# Fitting a minibinder to NusA

How does a small protein grip a surface that mixes oily and charged groups? This site on NusA, a probable transcription termination protein from Halobacteria, presents a helix bearing methionines, glutamates and arginines beside an exposed strand. A binder must make up for the water it displaces from each polar group it covers.

Target sequence: MTLRLTEEEMRYMSLFERMTDAVVRDCIEHDDTVVFVVDSGEMGKAIGKGGANIDRVRRSIDREVEVVEFSDDEAEFVANAFQPAAIEEVEVVDENGGKVAYVDVDDTDKGLAIGKEGENIAKAKELARRHYEFDDIVLS

Starting binder, 78 residues: DEVFYLYELYQIFRSGNPGRSLFFFALAQLGDVEVTEEQLARIRQEVREVLRENGHKDPREIFRIVVERLREVLEEDQ

Co-folded model of the target and the binder:
């Protein structure tokens, strides 16, 4: 699997790693937000005590910043990409040689999972495609 | 610009773990890249080796060595 990284994304990744000491696997720019994917188990370092690390990153790049935790389990990764929305279940289905995630979202969190103008689910789809080659995500 | 770039390089070397943050900083010098997880793991290892072998040198010289080593690794996979 091949990951495309821009010069700017890699500079963000370097800064993030220096400020947090967390291992970063990916960085995308989605709308006005920079989204970092950190390695499994690295969220504590990424956030820092009282959010100190992530706040430092936000100030340094002067952008909205989100962090998603990587997982070696593709269903878990899809669920992570939707946080803080509460995901009940993720079912991975092969459809005509394509891979689709059916995501069961807590009714109270469906708006959060979709996001303003669909921005959050679009972000989740992009991360799922980049890391696990999902063709689509369907909220059920 | 160049002044902020050098500042960032020296901040990396003053950190407790320069091998971690130097990696993507150096890789960015090659422009946009397409890399596999295997290549990324190898490149992280190359950075650690350069730092181990050249720890006595000026950060700018170490950085140039790292960038050239990374270029070689990516071209080798052609």
């Amino acid at each position: 699997m091949t990951l495309r990284l821009t010069e700017e994304e890699m500079r963000y990744m370097s800064l993030f790693e220096r400020m947090t000491d967390a291992v970063v696997r990916d960085c995308i720019e989605h709308d006005d937000t920079v989204v970092f994917v950190v390695d499994s188990g690295e969220m504590g370092k990424a956030i820092g005590k009282g959010g100190a690390n992530i706040d430092r990153v936000r100030r340094s790049i002067d952008r909205e910043v989100e962090v998603v935790e990587f997982s070696d389990d593709e269903a878990e990764f899809v669920a992570n990409a939707f946080q803080p929305a509460a995901i009940e279940e993720v079912e991975v289905v092969d459809e005509n040689g394509g891979k689709v995630a059916y995501v069961d979202v807590d009714d109270t969190d469906k708006g959060l999972a979709i996001g303003k103008e669909g921005e959050n689910i679009a972000k989740a789809k992009e991360l799922a495609r980049r890391h696990y080659e999902f063709d689509d995500i369907v909220l059920s | 610009d160049e002044v902020f770039y050098l500042y960032e390089l020296y901040q990396i070397f003053r950190s407790g773990n320069p091998g971690r943050s130097l990696f993507f900083f150096a890789l960015a010098q090659l422009g946009d890249v397409e890399v596999t997880e295997e290549q990324l793991a190898r490149i992280r290892q190359e950075v650690r080796e350069v730092l181990r072998e050249n720890g006595h040198k000026d950060p700018r010289e170490i950085f140039r060595i790292v960038v050239e080593r990374l270029r070689e690794v990516l071209e080798e996979d052609q």

Every structure and outcome here is a model's prediction, with no experiment behind it. Each variant is built on and compared with the reference, the best design so far.

## Q11H/L27M

Q: Binder Gln11 rests against target Arg18, and binder Leu27 against target Met10. Is Q11H/L27M a stronger predicted binder than the starting reference?

A: No, weaker. Both replacements keep their partners, while binder Ala28 trades target Met10 for Arg11. These contacts offer no clear explanation.

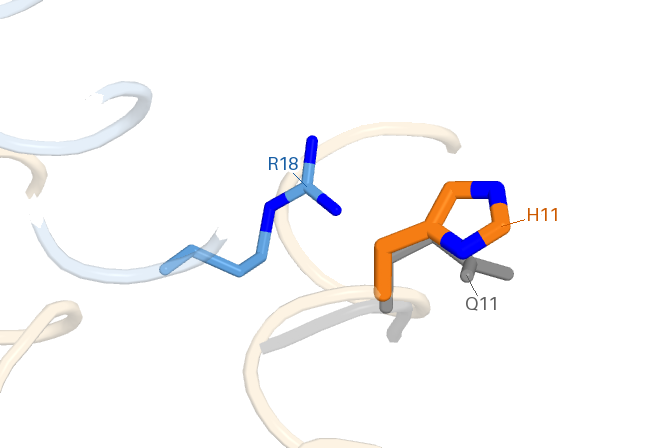
Q11H beside target Arg18, with the old side chain gray, the new orange and the target blue. In every panel, a dashed line is a polar contact in that particular model; only those that persist from model to model count as bonds in the text.

## Y5S/L27F

Q: Binder Tyr5 has no steady target partner, while Leu27 touches target Met10. Does Y5S/L27F compromise modelled binding?

A: Yes, severely. No reliable pose emerges. A ring may crowd target Met10, or losing the tyrosine may unsettle the binder's fold.

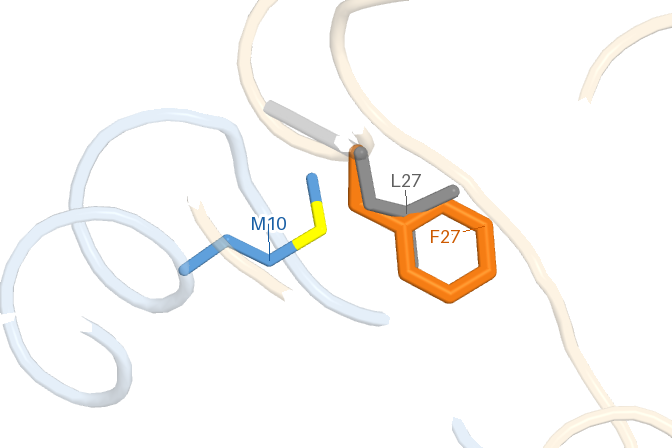
L27F beside target Met10.

## E8R/G31N

Q: Binder Glu8 forms a salt bridge with target Arg18, and loop residue Gly31 grazes target Glu7 and Met10. Is the effect of E8R/G31N on computed affinity positive, negative or null?

A: Strongly negative, with no dependable placement. Arginine may repel target Arg18, and the loop may need glycine's flexibility.

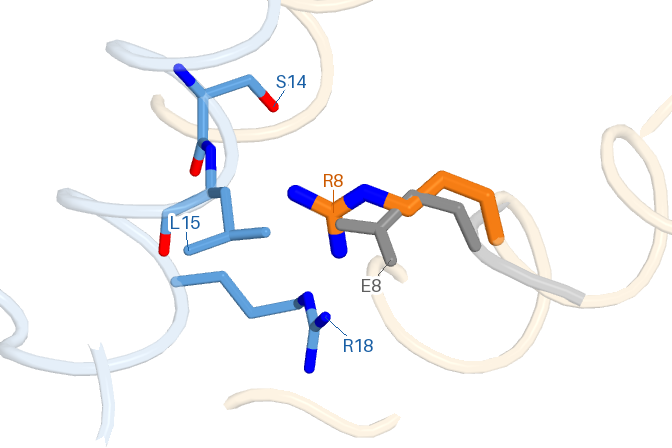
E8R, overlaid on the reference pose, with target Ser14, Leu15 and Arg18.

## Y5W/I12E

Q: In the binder's first helix, Tyr5 lacks steady target contact and Ile12 leans on target Arg18. Would Y5W/I12E make predicted binding worse or better?

A: Neither, appreciably. Neither new residue engages the target and several packing contacts disappear, suggesting that these are dispensable.

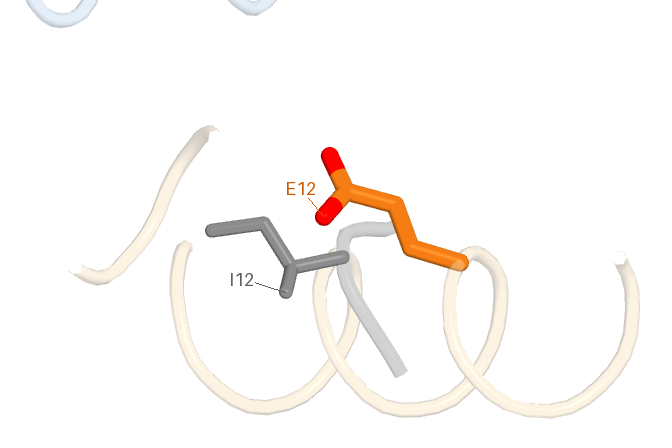
I12E, with the reference overlaid on the new pose and no target residue near enough to draw.

## R20Q/V33L

Q: Binder Arg20 touches target Glu17 and Val23 and bridges to Asp21, near the like-charged Lys45. Binder Val33 pairs backbones with target Leu5 and touches Met10. Is R20Q/V33L predicted to bind more strongly?

A: No, it appears comparable. Binder Leu33 keeps both contacts, and Gln20 hydrogen-bonds to the target backbone at Asp21 and Ala22. Reduced repulsion may offset the lost salt bridge.

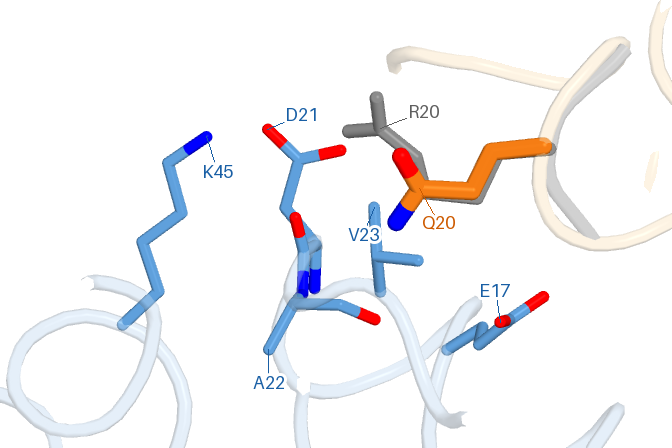
R20Q with target Glu17, Asp21, Ala22, Val23 and Lys45.

## S21A/E37Q

Q: Binder Ser21 meets target Ser14, Glu17 and Arg18, while binder Glu37 pairs charges with target Arg25. Is S21A/E37Q a stronger predicted binder than the reference?

A: Yes, stronger, and it becomes the reference. Binder Ala21 keeps the backbone hydrogen bond to target Ser14, and binder Gln37 hydrogen-bonds to target Arg25. Alanine favors helices and has no hydroxyl to bury, which may help, though either replacement could be responsible.

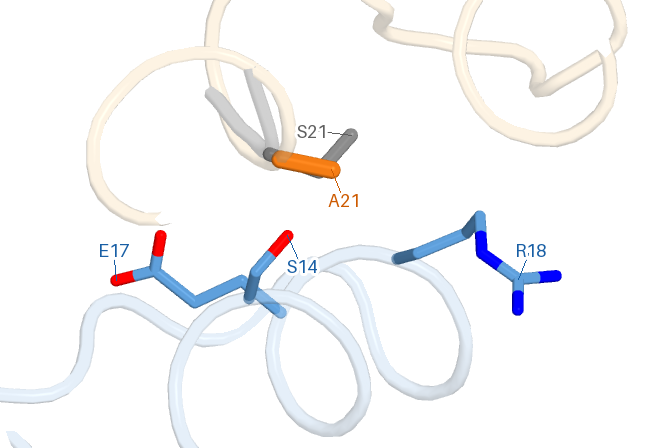
S21A with target Ser14, Glu17 and Arg18.

## V35P/R44K

Q: Binder Val35 pairs backbones with target Leu3, and binder Arg44 holds target Glu17 and the Val24 backbone. Does V35P/R44K compromise predicted binding?

A: Yes, badly, leaving no credible pose. Proline lacks the amide hydrogen used in strand pairing, and lysine may not span both of arginine's partners.

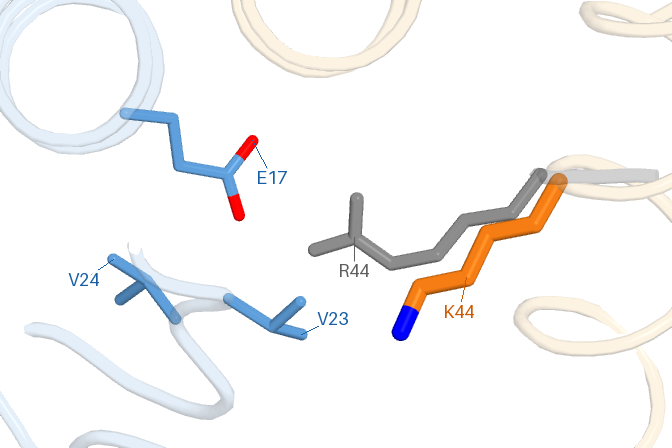
R44K, overlaid on the reference pose, with target Glu17, Val23 and Val24.

## F24L/R48K

Q: Phe24, in the binder's second helix, lies across target Met10, Met13, Ser14 and Glu17. Binder Arg48 has no steady target partner. Is the computed effect of F24L/R48K on affinity positive, negative or null?

A: Sharply negative. Binder Leu24 misses target Met10, and Lys48 stays uninvolved. Losing the ring's reach is the likelier cause.

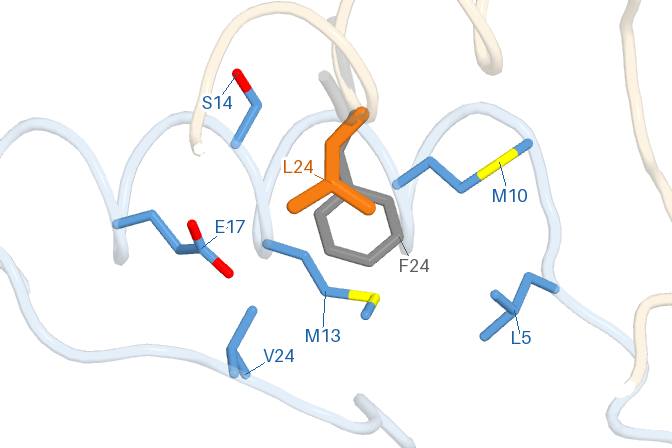
F24L with target Leu5, Met10, Met13, Ser14, Glu17 and Val24.

## Q11L/E68A

Q: Binder Gln11 touches target Arg18, whereas binder Glu68 lies outside the interface. Would Q11L/E68A make modelled binding worse or better?

A: It stays about the same, so neither replacement is kept. Binder Leu11 still meets target Arg18, apparently serving much as glutamine does.

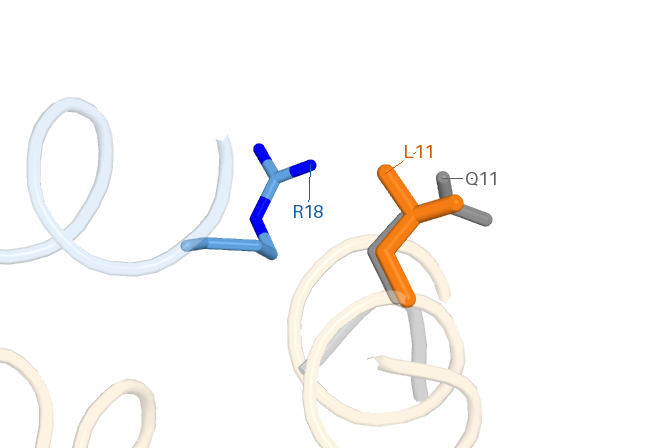
Q11L beside target Arg18.

## G31D/E34V

Q: Binder Gly31 brushes target Glu7 and Met10, and binder Glu34 forms a salt bridge with target Arg4. Is G31D/E34V predicted to bind more strongly?

A: No, far more weakly. Binder Asp31 sits near target Glu7, while binder Val34 touches target Thr2 and Arg4 without a bridge. Added repulsion and lost attraction may both contribute.

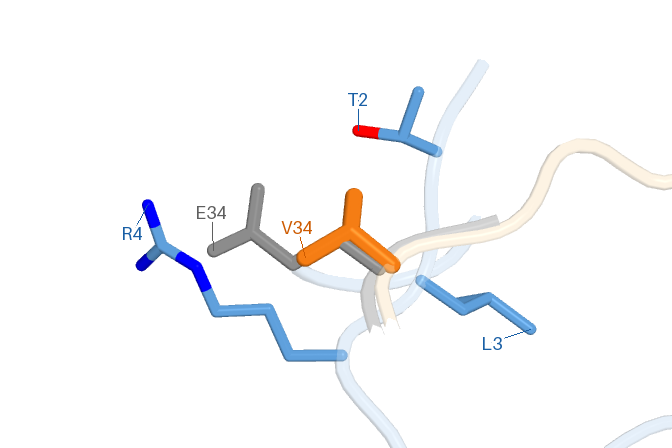
E34V with target Thr2, Leu3 and Arg4.

## Q11L/F23G

Q: Binder Gln11 contacts target Arg18, and binder Phe23 has no lasting target contact. Is Q11L/F23G a stronger predicted binder than the reference?

A: Yes, far stronger, and both replacements carry forward. Binder Leu11 and Ile12 touch target Arg18, and binder Ala21 gains target Glu17. Q11L's earlier neutral result alongside E68A points toward F23G without isolating it. Gly23 makes no steady contact, so removing the ring perhaps lets the helices settle differently.

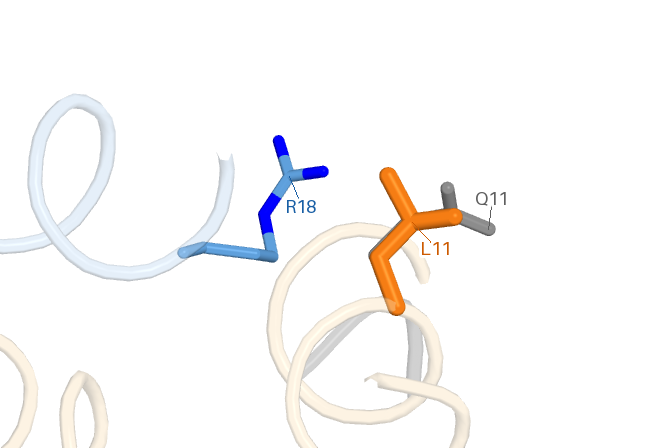
Q11L beside target Arg18.

## R20P/F24L

Q: Binder Arg20 bridges to target Asp21, and binder Phe24 covers the patch around target Met10. Does R20P/F24L compromise expected binding?

A: Yes, it does. Binder Pro20 retains only target Glu17, and Leu24 again falls short of target Met10. Both losses plausibly matter.

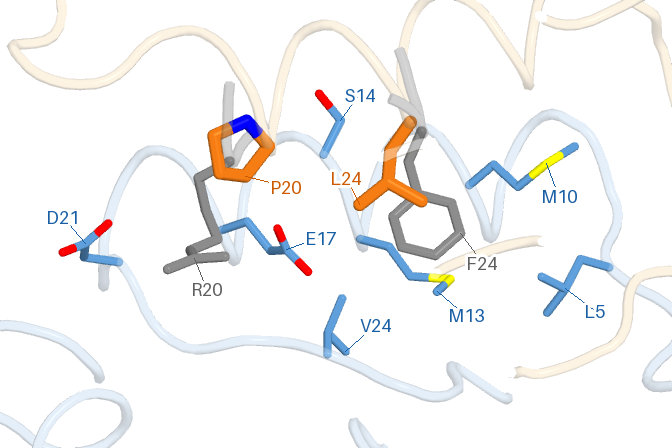
R20P/F24L with target Leu5, Met10, Met13, Ser14, Glu17, Asp21 and Val24.

## G31N/V35Y

Q: Binder Gly31 skims target Met10, and binder Val35 pairs with target Leu3. Is the effect of G31N/V35Y on predicted affinity positive, negative or null?

A: Heavily negative, with no trustworthy pose. Tyrosine may crowd the paired strands, although every variant lacking Gly31 fares badly, which also implicates the loop.

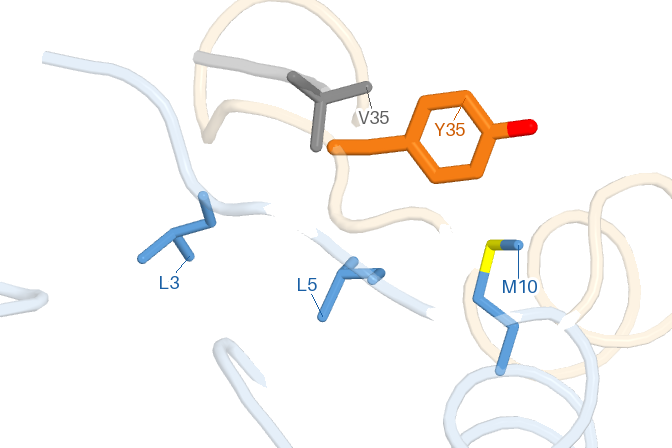
V35Y, overlaid on the reference pose, with target Leu3, Leu5 and Met10.

## Q29F/L40A

Q: Binder Gln29 and Leu40 only graze target Arg11 and Arg25, respectively. Would Q29F/L40A make computed binding worse or better?

A: Much worse. Neither replacement holds the target, and binder Ile12 loses target Arg18. Such small changes explain little; the binder's own packing may suffer.

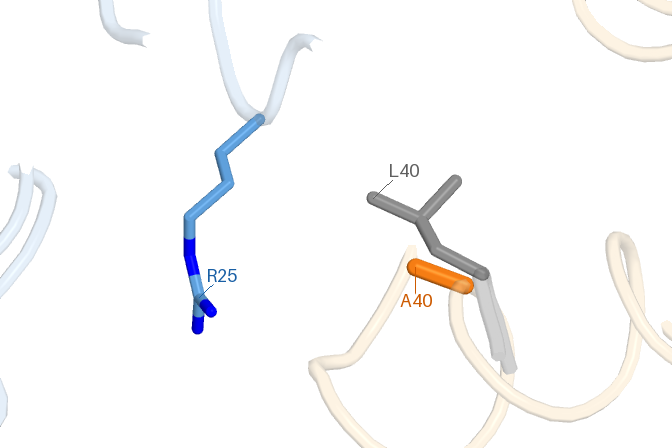
L40A beside target Arg25.

## A28I/V33F

Q: Binder Ala28 nestles against target Glu7 and Met10, and binder Val33 meets target Leu5 and Met10. Is A28I/V33F predicted to bind more strongly?

A: No, far more weakly, and its placement is uncertain. Leucine is tolerated at binder position 33, but these two enlargements together probably overfill the space around target Met10.

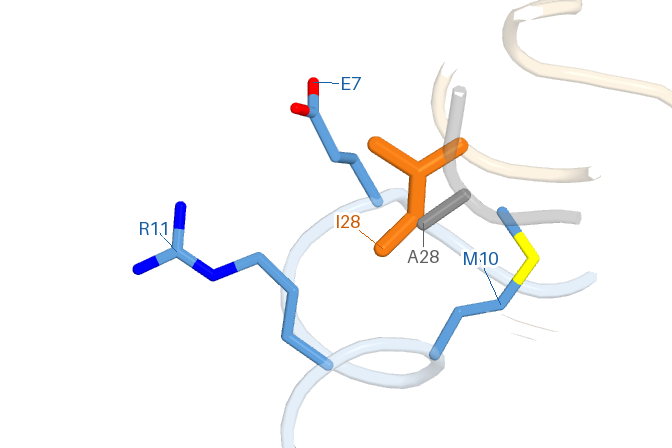
A28I with target Glu7, Met10 and Arg11.

## R20N/Q37E

Q: Binder Arg20 reaches target Glu17, Asp21 and Val23, while binder Gln37 rests on target Arg25. Is R20N/Q37E a stronger predicted binder than the reference?

A: No, weaker, even though binder Glu37 restores the salt bridge to target Arg25. Binder Asn20 hydrogen-bonds to target Asp21 but loses the charge pair and the contact with target Val23. Asparagine may be too short, or glutamate costlier to strip of water.

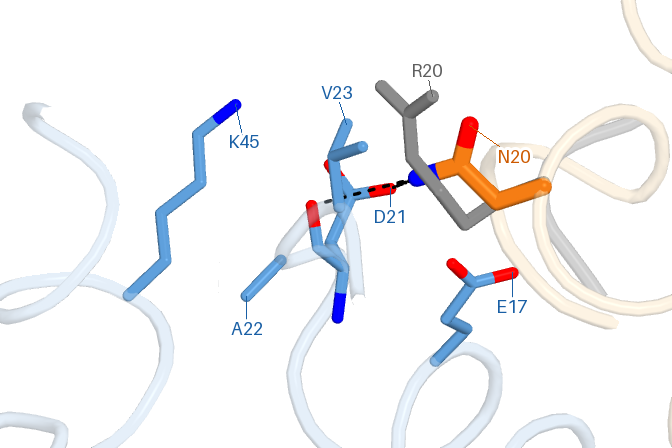
R20N with target Glu17, Asp21, Ala22, Val23 and Lys45.

## R20P/F24Q

Q: Binder Arg20 holds target Asp21, and binder Phe24 spans the target helix from Met10 to Glu17. Does R20P/F24Q compromise modelled binding?

A: Yes, greatly. Binder Pro20 touches only target Glu17, and Gln24 only target Met13 and Ser14. The drop exceeds that of R20P/F24L, suggesting that position 24 prefers a nonpolar side chain.

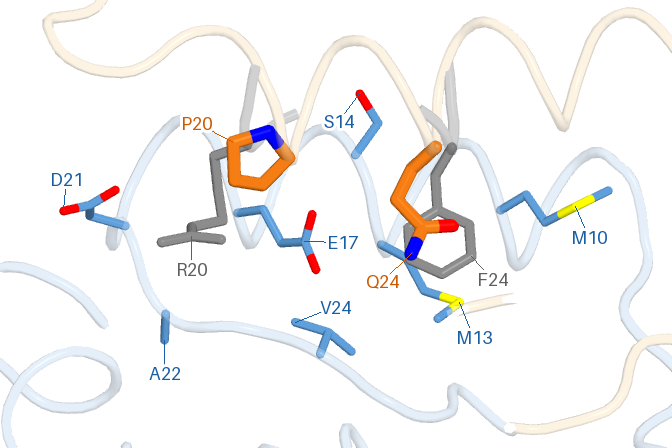
R20P/F24Q with target Met10, Met13, Ser14, Glu17, Asp21, Ala22 and Val24.

## F24R/Q37E

Q: Binder Phe24 covers target Met10 and Met13, and binder Gln37 touches target Arg25. Is the effect of F24R/Q37E on expected affinity positive, negative or null?

A: Very negative, with no convincing pose. A charge probably suits the methionine patch poorly, though Q37E may contribute.

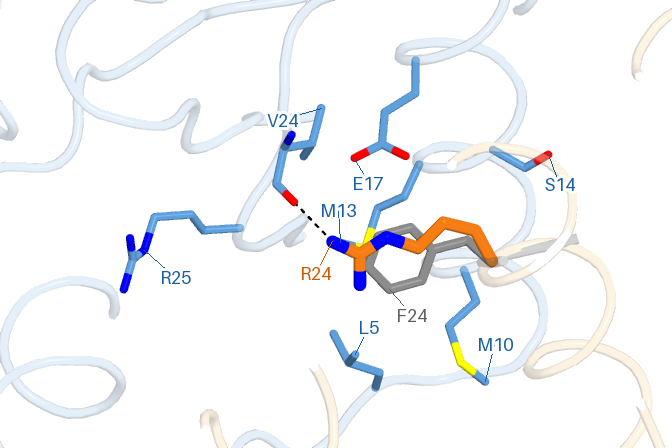
F24R with target Leu5, Met10, Met13, Ser14, Glu17, Val24 and Arg25.

## Q11L/S21A/F23G/E37Q and what NusA asks of a binder

The best design carries these four replacements and is predicted to bind far better than the start.

Final sequence: DEVFYLYELYLIFRSGNPGRALGFFALAQLGDVEVTQEQLARIRQEVREVLRENGHKDPREIFRIVVERLREVLEEDQ

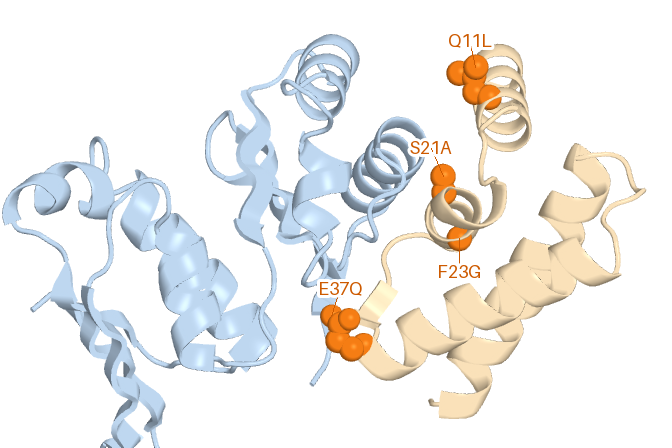
The final complex, with the target pale blue, the binder pale orange and the changed side chains as orange spheres.

The predictions favor a nonpolar center, with binder Phe24 across target Met10 and Met13, supported by binder Leu27 and a small Ala28. Beside it, they favor a flexible Gly31 and aliphatic residues at binder positions 33 and 35, whose backbones pair with target Leu5 and Leu3.

Around the rim, binder Glu8 meets target Arg18, binder Asp32 and Glu34 meet target Arg4, and binder Arg44 meets target Glu17. The favored binder also has a long polar residue at 20, Ala21 together with Gln37, and Leu11 together with Gly23.

The predictions disfavor smaller or polar residues at binder position 24, heavy bulk around target Met10, proline in the strand and new like-charge pairings. Because replacements come in pairs, each preference at a single position remains an inference.